# Fitting an antibody to the strands and loops of GroES

The antibody Fv in this story covers a patch of GroES where strands meet loops near the N-terminus, and small hydrophobic side chains mingle with charged ones. The target is the GroES co-chaperonin from Bacilli. Nothing here has been tested at the bench: the structures and all effects on binding are computed predictions.

The target sequence: MIKPLGDRVVLQVKESAEQSVGGILLAANAKEKSTVATVVAVSTQSVGDLAAPSQLKVGDEVIFDKFSGSEVTIDGEDYLIVHEKDVIGVF

The starting antibody: VH: QVQLVQSGAEVKKPGSSVKVSCKASGGTFSNYPISWVRQAPGQGLEWMGGIILIEGTANYAQKFQGRVTITADESTSTAYMELSSLRSEDTAVYYCARGVEEDDDVQPTFGRGMEIWGQGTTVTVSS VL: QSALTQPASVSASPGQSITISCTGTSSEIVVFLFVSWYQQHPGKAPKLLIFDVNKRPSGVSHRFSGSKSGNTASLTISGLQAEDEADYYCASLARGDRVVFGTGTKVTVL

The predicted pose of the binder on its target:
């Protein structure tokens, strides 16, 4: 699986219908600037001044800024690699 | 080569507690997830929780939150699971298991698979 | 209730192939990133057959293979042998770095 480096985490974006996540109802058909994902890997290796994440754990559900990060597809699965700072909140 | 050896069978009364040990030998222990899984007679496997020593964290299935405490002693390579307020439905075989080898460059997780299993500890709760 | 559903039983004759399904709810998409499969003979501890959906640990026969599609993971046993008669469980990651086991499947070799 992808190994994030520095301050990065790997996310798997939830394909959402109209659903409640952490008790919050999310609109499925809205044009949104943020989206919901699950943390699937967390770096433990700082790189330069990019300190390893301290606030996120594998399995966390998060809201992130969808204009950040790098998209990648591996073995037919879509992932997003973001800096910890670009995660807006944790449910 | 790596073995997990668990403490022996226990017979307990309802309302009491049980503490099962799981000793690792023949390999490293502190950087692996250690899980506790139980199986009631004729039933499936049920994950109870686990501990990752290098992270200093224990995590529990919601069903057992507040009744189970998972700890470890790195100096003896031994993990412990204590279940309190025992009921007859807690009668089961209790297994410990060590997770698959993980890269030091990523945060360990309980979810990647349980590779090395202890022999199981039978706990019988009867009045 | 279990988030991972398996058929209660599957049977086939020696030499045939079988597939065991493990189906999650759509809200558990992370569940299928880290799917593992276990074999358990009566009175024995479980044995890991597959981790990370499709990877075999050292010493596990190539007759065992894993896959997934959508919300369903599958274990395939090819060239079925008498010793494959056992219970089989899937497991996967759930929210908060927790683990959920599937409901279990009894495989009978006819």
């Amino acid at each position: 699986m992808i190994k994030p480096l520095g301050d990065r985490v790997v996310l798997q974006v939830k394909e959402s219908a109209e659903q409640s996540v952490g008790g919050i109802l999310l609109a499925a058909n809205a044009k949104e600037k943020s989206t919901v994902a699950t943390v699937v890997a967390v770096s433990t290796q700082s790189v330069g001044d990019l300190a390893a994440p301290s606030q996120l754990k594998v399995g966390d559900e998060v809201i992130f800024d969808k204009f950040s990060g790098s998209e990648v597809t591996i073995d037919g699965e879509d992932y997003l690699i973001v800096h910890e700072k670009d995660v807006i909140g944790v449910f | 080569q790596v073995q997990l050896v668990q403490s022996g069978a226990e017979v307990k009364k309802p309302g009491s507690s049980v503490k099962v040990s799981c000793k690792a030998s023949g390999g490293t222990f502190s950087n692996y997830p250690i899980s506790w899984v139980r199986q009631a007679p004729g039933q499936g496997l049920e994950w109870m929780g686990g501990i990752i020593l290098i992270e200093g964290t224990a995590n529990y299935a919601q069903k057992f939150q507040g009744r189970v405490t998972i700890t470890a002693d790195e100096s003896t390579s031994t993990a412990y699971m204590e279940l309190s307020s025992l009921r007859s439905e807690d009668t089961a075989v209790y297994y410990c298991a060590r997770g698959v080898e993980e890269d030091d460059d990523v945060q360990p997780t309980f979810g990647r698979g349980m590779e090395i299993w202890g022999q199981g500890t039978t706990v019988t709760v009867s009045s | 209730q279990s988030a991972l559903t398996q058929p209660a039983s599957v049977s086939a004759s020696p030499g045939q192939s079988i597939t065991i399904s493990c189906t999650g709810t759509s809200s558990e998409i992370v569940v299928f990133l880290f799917v593992s499969w276990y074999q358990q003979h009566p009175g024995k501890a479980p044995k890991l057959l597959i981790f990370d959906v499709n990877k075999r640990p050292s010493g596990v026969s190539h007759r065992f293979s894993g896959s997934k599609s959508g919300n369903t993971a599958s274990l395939t046993i090819s060239g079925l042998q008498a010793e494959d008669e056992a219970d089989y469980y899937c497991a996967s990651l759930a929210r908060g770095d927790r683990v959920v086991f599937g409901t279990g499947t009894k495989v009978t070799v006819l």

Numbering runs sequentially along each chain. Antibody residues carry VH or VL, and all others belong to the target. Each mutant is built on the current lead, the best design so far, and compared with it.

## Around the rim of the site

What does serine do in place of VH Thr57, a CDR-H2 residue that only grazes Lys57? The calculation has no real preference, so the starting design stays. Serine makes no lasting contact, which suggests that the threonine's methyl group contributes little.

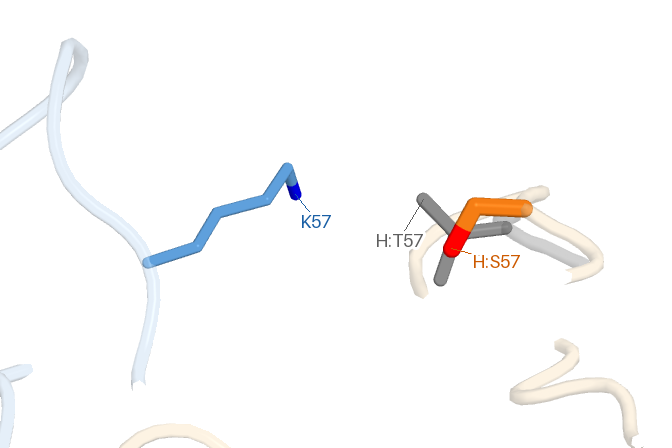
Serine in place of VH Thr57 near Lys57, with the old side chain gray, the new one orange and the target blue. In every panel, a dashed line is a polar contact in that particular model; a bond that most other predictions lack is treated as absent in the text.

Can the interface take glutamate in place of VH Asp103, proline in place of VH Val106 and lysine in place of VL Arg95? The aspartate forms a salt bridge with Lys3, the valine leans on Lys3 and hydrogen-bonds to Thr44 through backbone, and the arginine pairs with Glu61. This mutant is disfavored, and the model cannot place it reliably. Proline may constrain CDR-H3 awkwardly, but any of the swaps could be responsible.

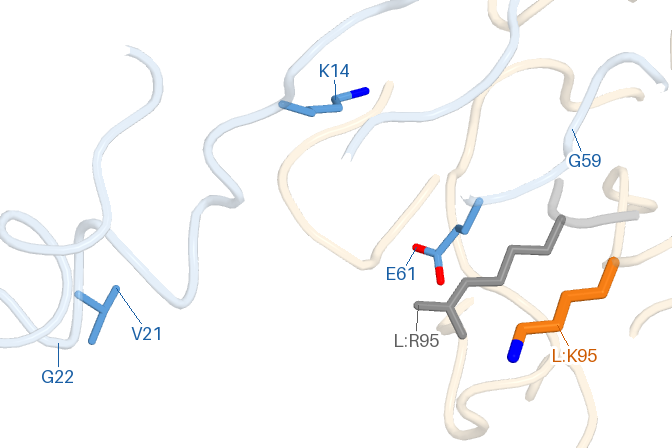
Lysine in place of VL Arg95, with Lys14, Gly59 and Glu61 among the target residues shown.

How about alanine in place of VL Ser27, a CDR-L1 residue with no regular partner on the target? The two versions come out about even. Alanine finds no partner either, so the hydroxyl seems dispensable.

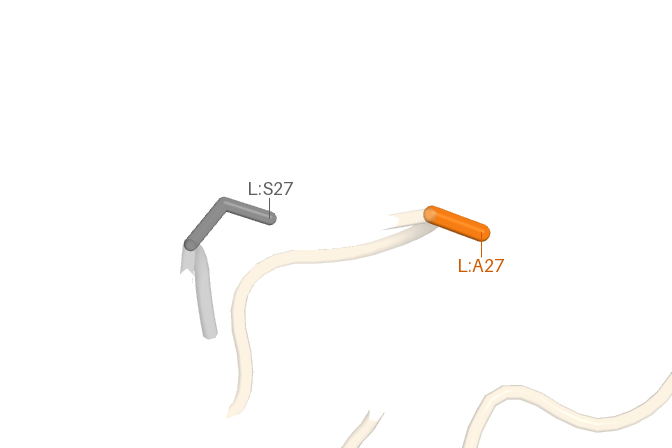
Alanine in place of VL Ser27, with the old binder overlaid on the new pose and no target residue close enough to draw.

## CDR-H3 and the loops around it

What happens with glutamate in place of VH Asp105, whose backbone bonds to Thr44 and whose side chain rests against Gln45 and hydrogen-bonds to it? The calculation favors neither, and aspartate stays. Glutamate keeps the Thr44 bonds and reaches Lys3 for a salt bridge, but gives up the Gln45 hydrogen bond, while VL Leu33 loses touch with Tyr79. Gains and losses may simply cancel.

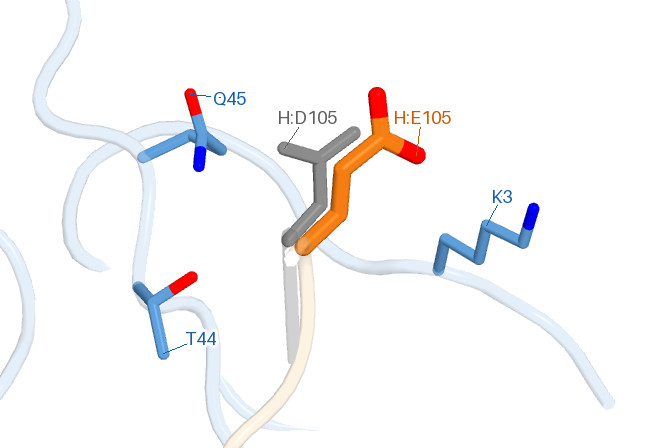
Glutamate in place of VH Asp105, beside Lys3, Thr44 and Gln45.

What comes of arginine in place of VH Glu55, serine in place of VL Phe34 and threonine in place of VL Gly96? The glutamate has a salt bridge to Lys57, while the phenylalanine brushes Val40 and the glycine brushes Gly59. The calculation disfavors the combination and yields no trustworthy complex. Setting a positive charge opposite Lys57 is a plausible cause, though that swap is never tested alone.

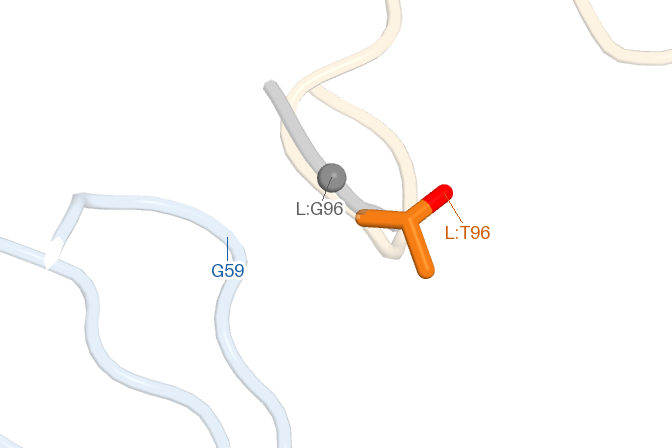
Threonine in place of VL Gly96, next to Gly59.

And histidine in place of VH Val106, with threonine in place of VL Leu33 and serine in place of VL Ala94? The valine sits by Lys3 and Thr44, the leucine lies against Val40 and Tyr79, and the alanine just reaches Gly59. This set is disfavored, with its position on the target left uncertain. Every swap adds polarity, which may weaken the hydrophobic contacts.

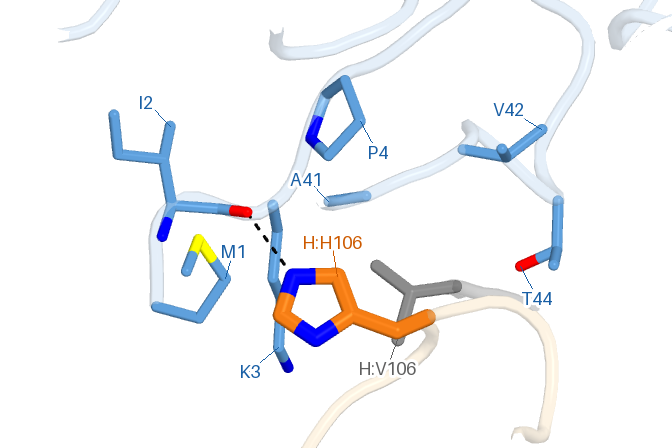
Histidine in place of VH Val106, with surroundings that include Lys3, Pro4, Val42 and Thr44.

## Along CDR-L1

Does arginine in place of VL Ser26, which stays clear of the target, make a difference? The calculation is essentially indifferent. Arginine also stays clear, although contacts drop out elsewhere: VH Gln107 against Lys57, VL Val30 against Thr38 and VL Leu33 against Tyr79. The contact changes do not explain the tie.

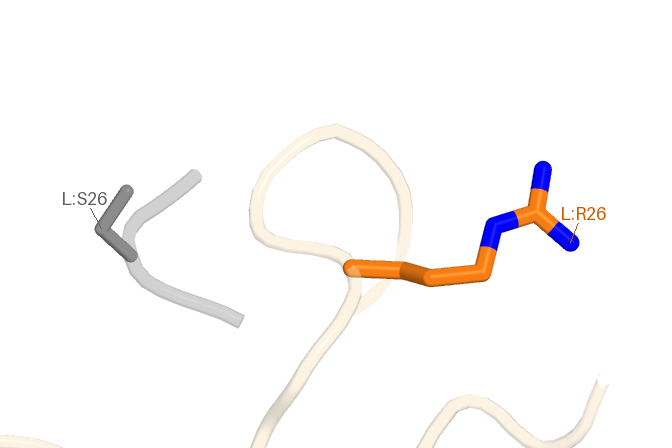
Arginine in place of VL Ser26, with the old binder overlaid on the new pose and no target residue within drawing range.

What about phenylalanine in place of VL Ile29, which skims Lys14? It is neither favored nor disfavored. The ring only skims Lys14 too, so the extra bulk apparently finds nothing to fill.

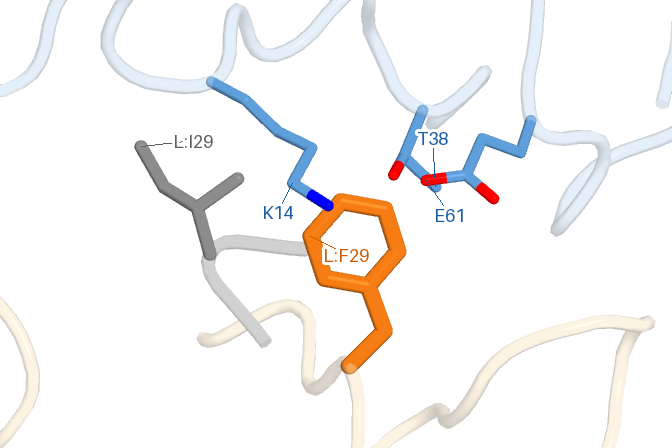
Phenylalanine in place of VL Ile29 near Lys14, Thr38 and Glu61, with the old binder overlaid on the new pose.

How does isoleucine fare in place of VL Ser27, the uninvolved serine seen earlier? The result is another draw, and the starting design remains the current lead. Isoleucine does not engage the target, though VL Asp97 gains a main-chain hydrogen bond with Val58. With serine, alanine and isoleucine all comparable, this position looks permissive.

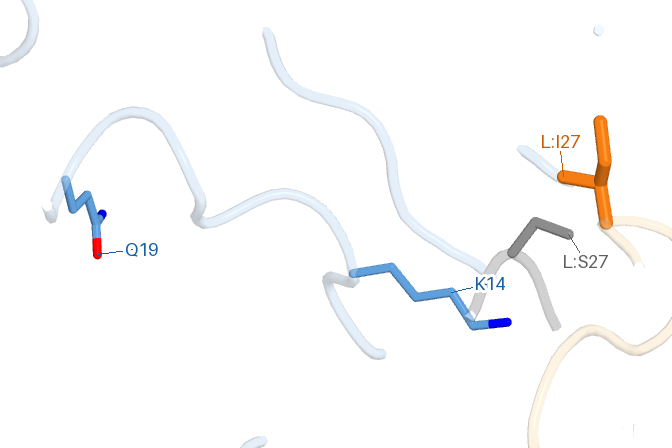
Isoleucine in place of VL Ser27, with Lys14 and Gln19 shown.

## Facing Lys3, Thr38 and Thr44

What does leucine bring in place of VH Val106, the residue against Lys3 with a backbone bond to Thr44? This swap is favored by the calculation, and the mutant becomes the current lead. Leucine still lies against Lys3, though the Thr44 bond is absent in this model. Its longer hydrocarbon may fit the lysine's nonpolar stem better, a fit that the proline and histidine tried earlier might not offer.

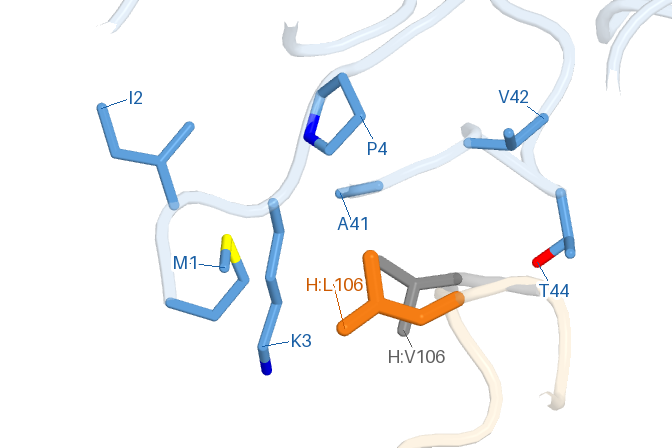
Leucine in place of VH Val106, with neighbors including Met1, Lys3, Pro4 and Thr44.

What follows from threonine in place of VL Val31, which in the current lead rests on Thr38? The calculation favors it, and it is carried forward. Threonine hydrogen-bonds to Gln12. Meanwhile VL Leu33 trades Met1 for Gln12, VL Val30 meets Glu61, and VH Asp105 gains a salt bridge with Lys3. Threonine has nearly the shape of valine, so the likely benefit is a hydroxyl that suits the target's amide without adding bulk.

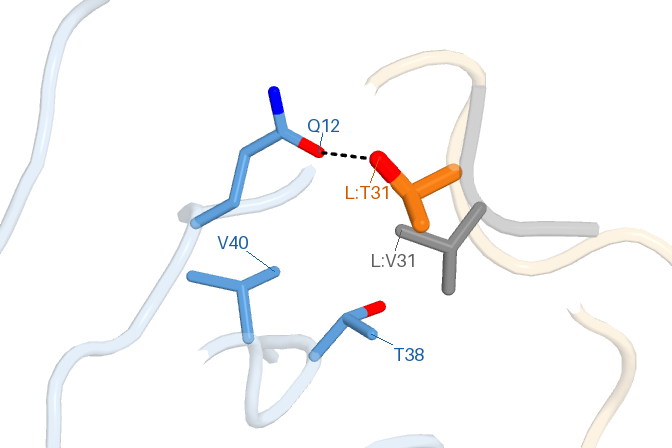
Threonine in place of VL Val31, beside Gln12, Thr38 and Val40.

What if glycine goes in place of VH Asp105, which now engages Lys3 and Gln45 as well as the Thr44 backbone? The mutant is strongly disfavored, and no dependable binding mode emerges. Losing the side-chain contacts while making the loop more flexible probably costs too much in this particular background.

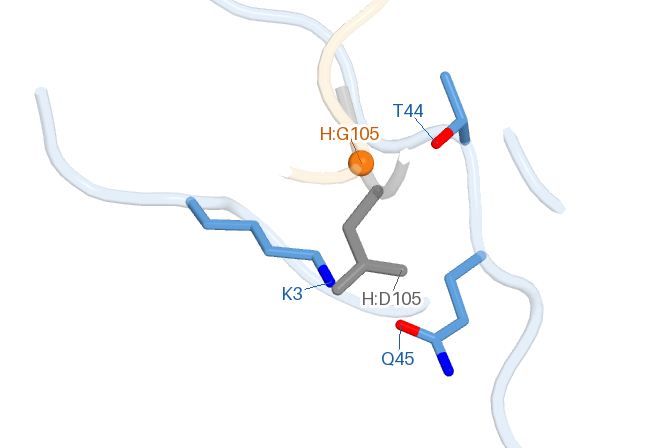
Glycine in place of VH Asp105, near Lys3, Thr44 and Gln45.

## The stretch from Leu56 to Gly59

How does the site respond to aspartate in place of VL Leu93, a CDR-L3 residue lying against Gly59? The calculation disfavors it by a wide margin and cannot settle on a complex. A carboxylate here would probably shed water without finding a positive partner, whereas leucine can simply cover the surface.

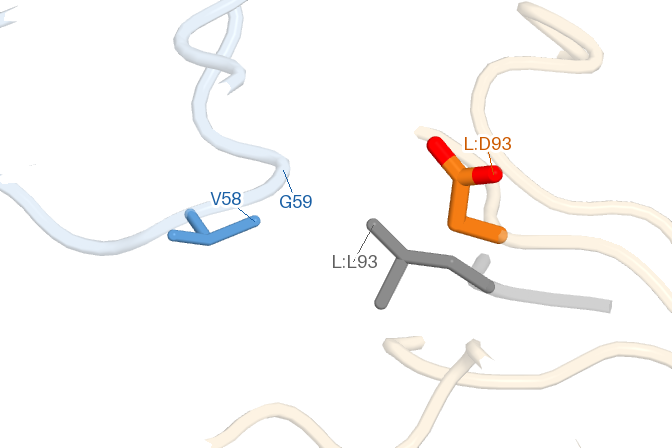
Aspartate in place of VL Leu93, facing Val58 and Gly59.

What is the effect of arginine in place of VH Gln107, histidine in place of VL Leu33 and asparagine in place of VL Asp97? The glutamine sits against Val42, bonds to it main chain to main chain, and hydrogen-bonds to the backbone of Leu56 and Val58. The leucine touches Gln12, Val40, Glu77 and Tyr79, and the aspartate grazes Val58 and Gly59. Together the swaps are heavily disfavored, leaving the docking unresolved. Arginine may be unable to reproduce glutamine's bonding geometry, but its role is not isolated.

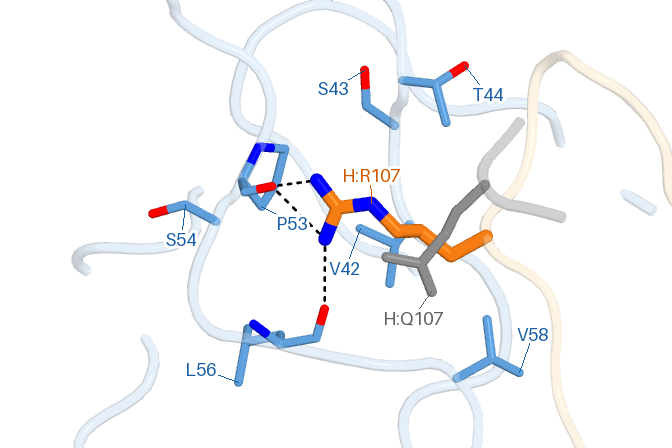
Arginine in place of VH Gln107, with Val42, Leu56 and Val58 among the surrounding residues.

What about leucine in place of VH Gln107, glutamine in place of VL Leu93 and tryptophan in place of VL Asp97, all of which face this same stretch? Here too the mutant is strongly disfavored and has no credible placement. Leucine lacks the amide that bonds to the backbone of Leu56 and Val58, and glutamine puts a polar group against Gly59. Either could matter, as could the bulky tryptophan.

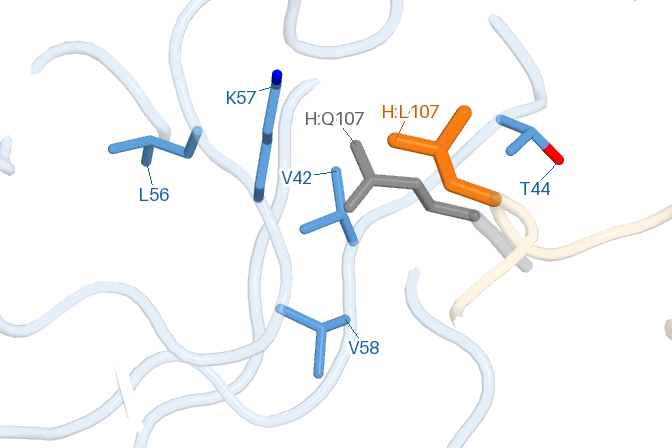
Leucine in place of VH Gln107, near Val42, Thr44, Leu56, Lys57 and Val58.

## Heavy and light loops together

What happens with glutamate in place of VH Asp103, glycine in place of VH Asp105 and histidine in place of VL Leu33? Both aspartates contact Lys3, the second also holds Thr44 and Gln45, and the leucine spans Gln12, Val40, Glu77 and Tyr79. Favored by the calculation, this mutant takes over as the current lead.

Glutamate only grazes Lys3, and glycine keeps the backbone bonds to Thr44. Histidine nestles against Met1, Val40 and Tyr79 and hydrogen-bonds to the tyrosine. VH Asp104 shifts its backbone bond from Thr44 to Lys3, VL Thr31 meets Thr38, and VL Phe34 meets Val58. The same glycine was strongly disfavored alone, so its partners seem to compensate, perhaps through histidine's mix of ring contact and hydrogen bonding. No swap can claim sole credit.

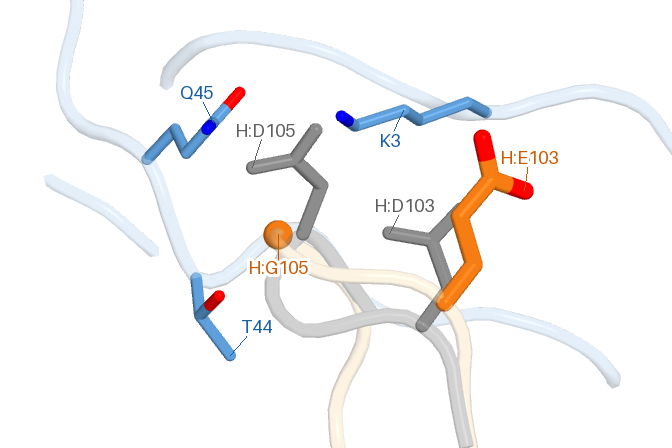
Glycine in place of VH Asp105 and glutamate in place of VH Asp103, with Lys3, Thr44 and Gln45.

What comes of threonine in place of VH Ile54, alanine in place of VH Gly111 and isoleucine in place of VL Val30? Neither VH residue holds the target, while the valine touches Thr38 and Glu61 and has a backbone bond to Thr38. The calculation favors the trio, and all are kept. None of the new residues makes a lasting contact, and VL Phe34 loses Val40 and Val58, so contacts do not account for the gain.

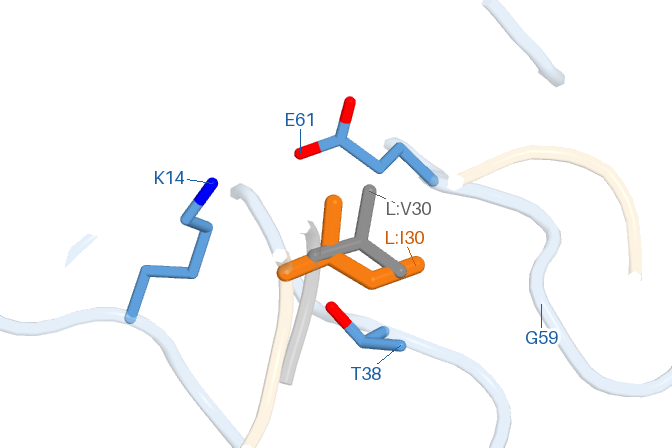
Isoleucine in place of VL Val30, near Lys14, Thr38, Gly59 and Glu61.

## What the predictions favor on GroES

That last mutant is the best design overall, strongly favored over the start and with a confidently modelled interface. It carries VH Thr54, Glu103, Gly105, Leu106 and Ala111, along with VL Ile30, Thr31 and His33.

Its sequence: VH: QVQLVQSGAEVKKPGSSVKVSCKASGGTFSNYPISWVRQAPGQGLEWMGGIILTEGTANYAQKFQGRVTITADESTSTAYMELSSLRSEDTAVYYCARGVEEEDGLQPTFARGMEIWGQGTTVTVSS VL: QSALTQPASVSASPGQSITISCTGTSSEIITFHFVSWYQQHPGKAPKLLIFDVNKRPSGVSHRFSGSKSGNTASLTISGLQAEDEADYYCASLARGDRVVFGTGTKVTVL

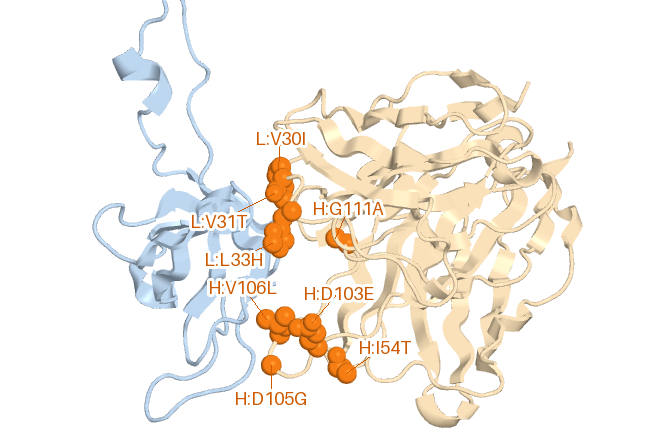
The final complex, with the target pale blue, the binder pale orange and side chains that differ from the start as orange spheres.

The predictions favor a CDR-H3 that meets the target through backbone hydrogen bonds: VH Asp104 to Lys3, VH Gly105 and Leu106 to Thr44, and VH Gln107 to Val42. They favor an aliphatic side chain at VH 106, where leucine covers Lys3 and Pro4. Glutamine is worth keeping at VH 107 for its bonds to the backbone of Leu56 and Val58, with VH Thr109 resting on Val58 nearby.

On the light chain, the model prefers a small hydroxyl side chain at VL 31 for Gln12 and a hydrophobic one at VL 93 over Val58 and Gly59. A hydrogen-bonding ring at VL 33 suits Val40 and Tyr79, at least alongside the swaps it arrived with. VL Phe34 against Met1, VL Lys68 against Glu77, VL Arg95 against Glu61 and the VL Gly96 backbone bond to Gly59 complete the footprint.

The calculations argue against aspartate at VL 93 and against glycine at VH 105 as a lone swap. Replacing VH Gln107 or reversing the charge at VH 55 also looks risky, though both were tried only in combinations. The swaps at VH 57 and VL 26, 27 and 29 make little predicted difference.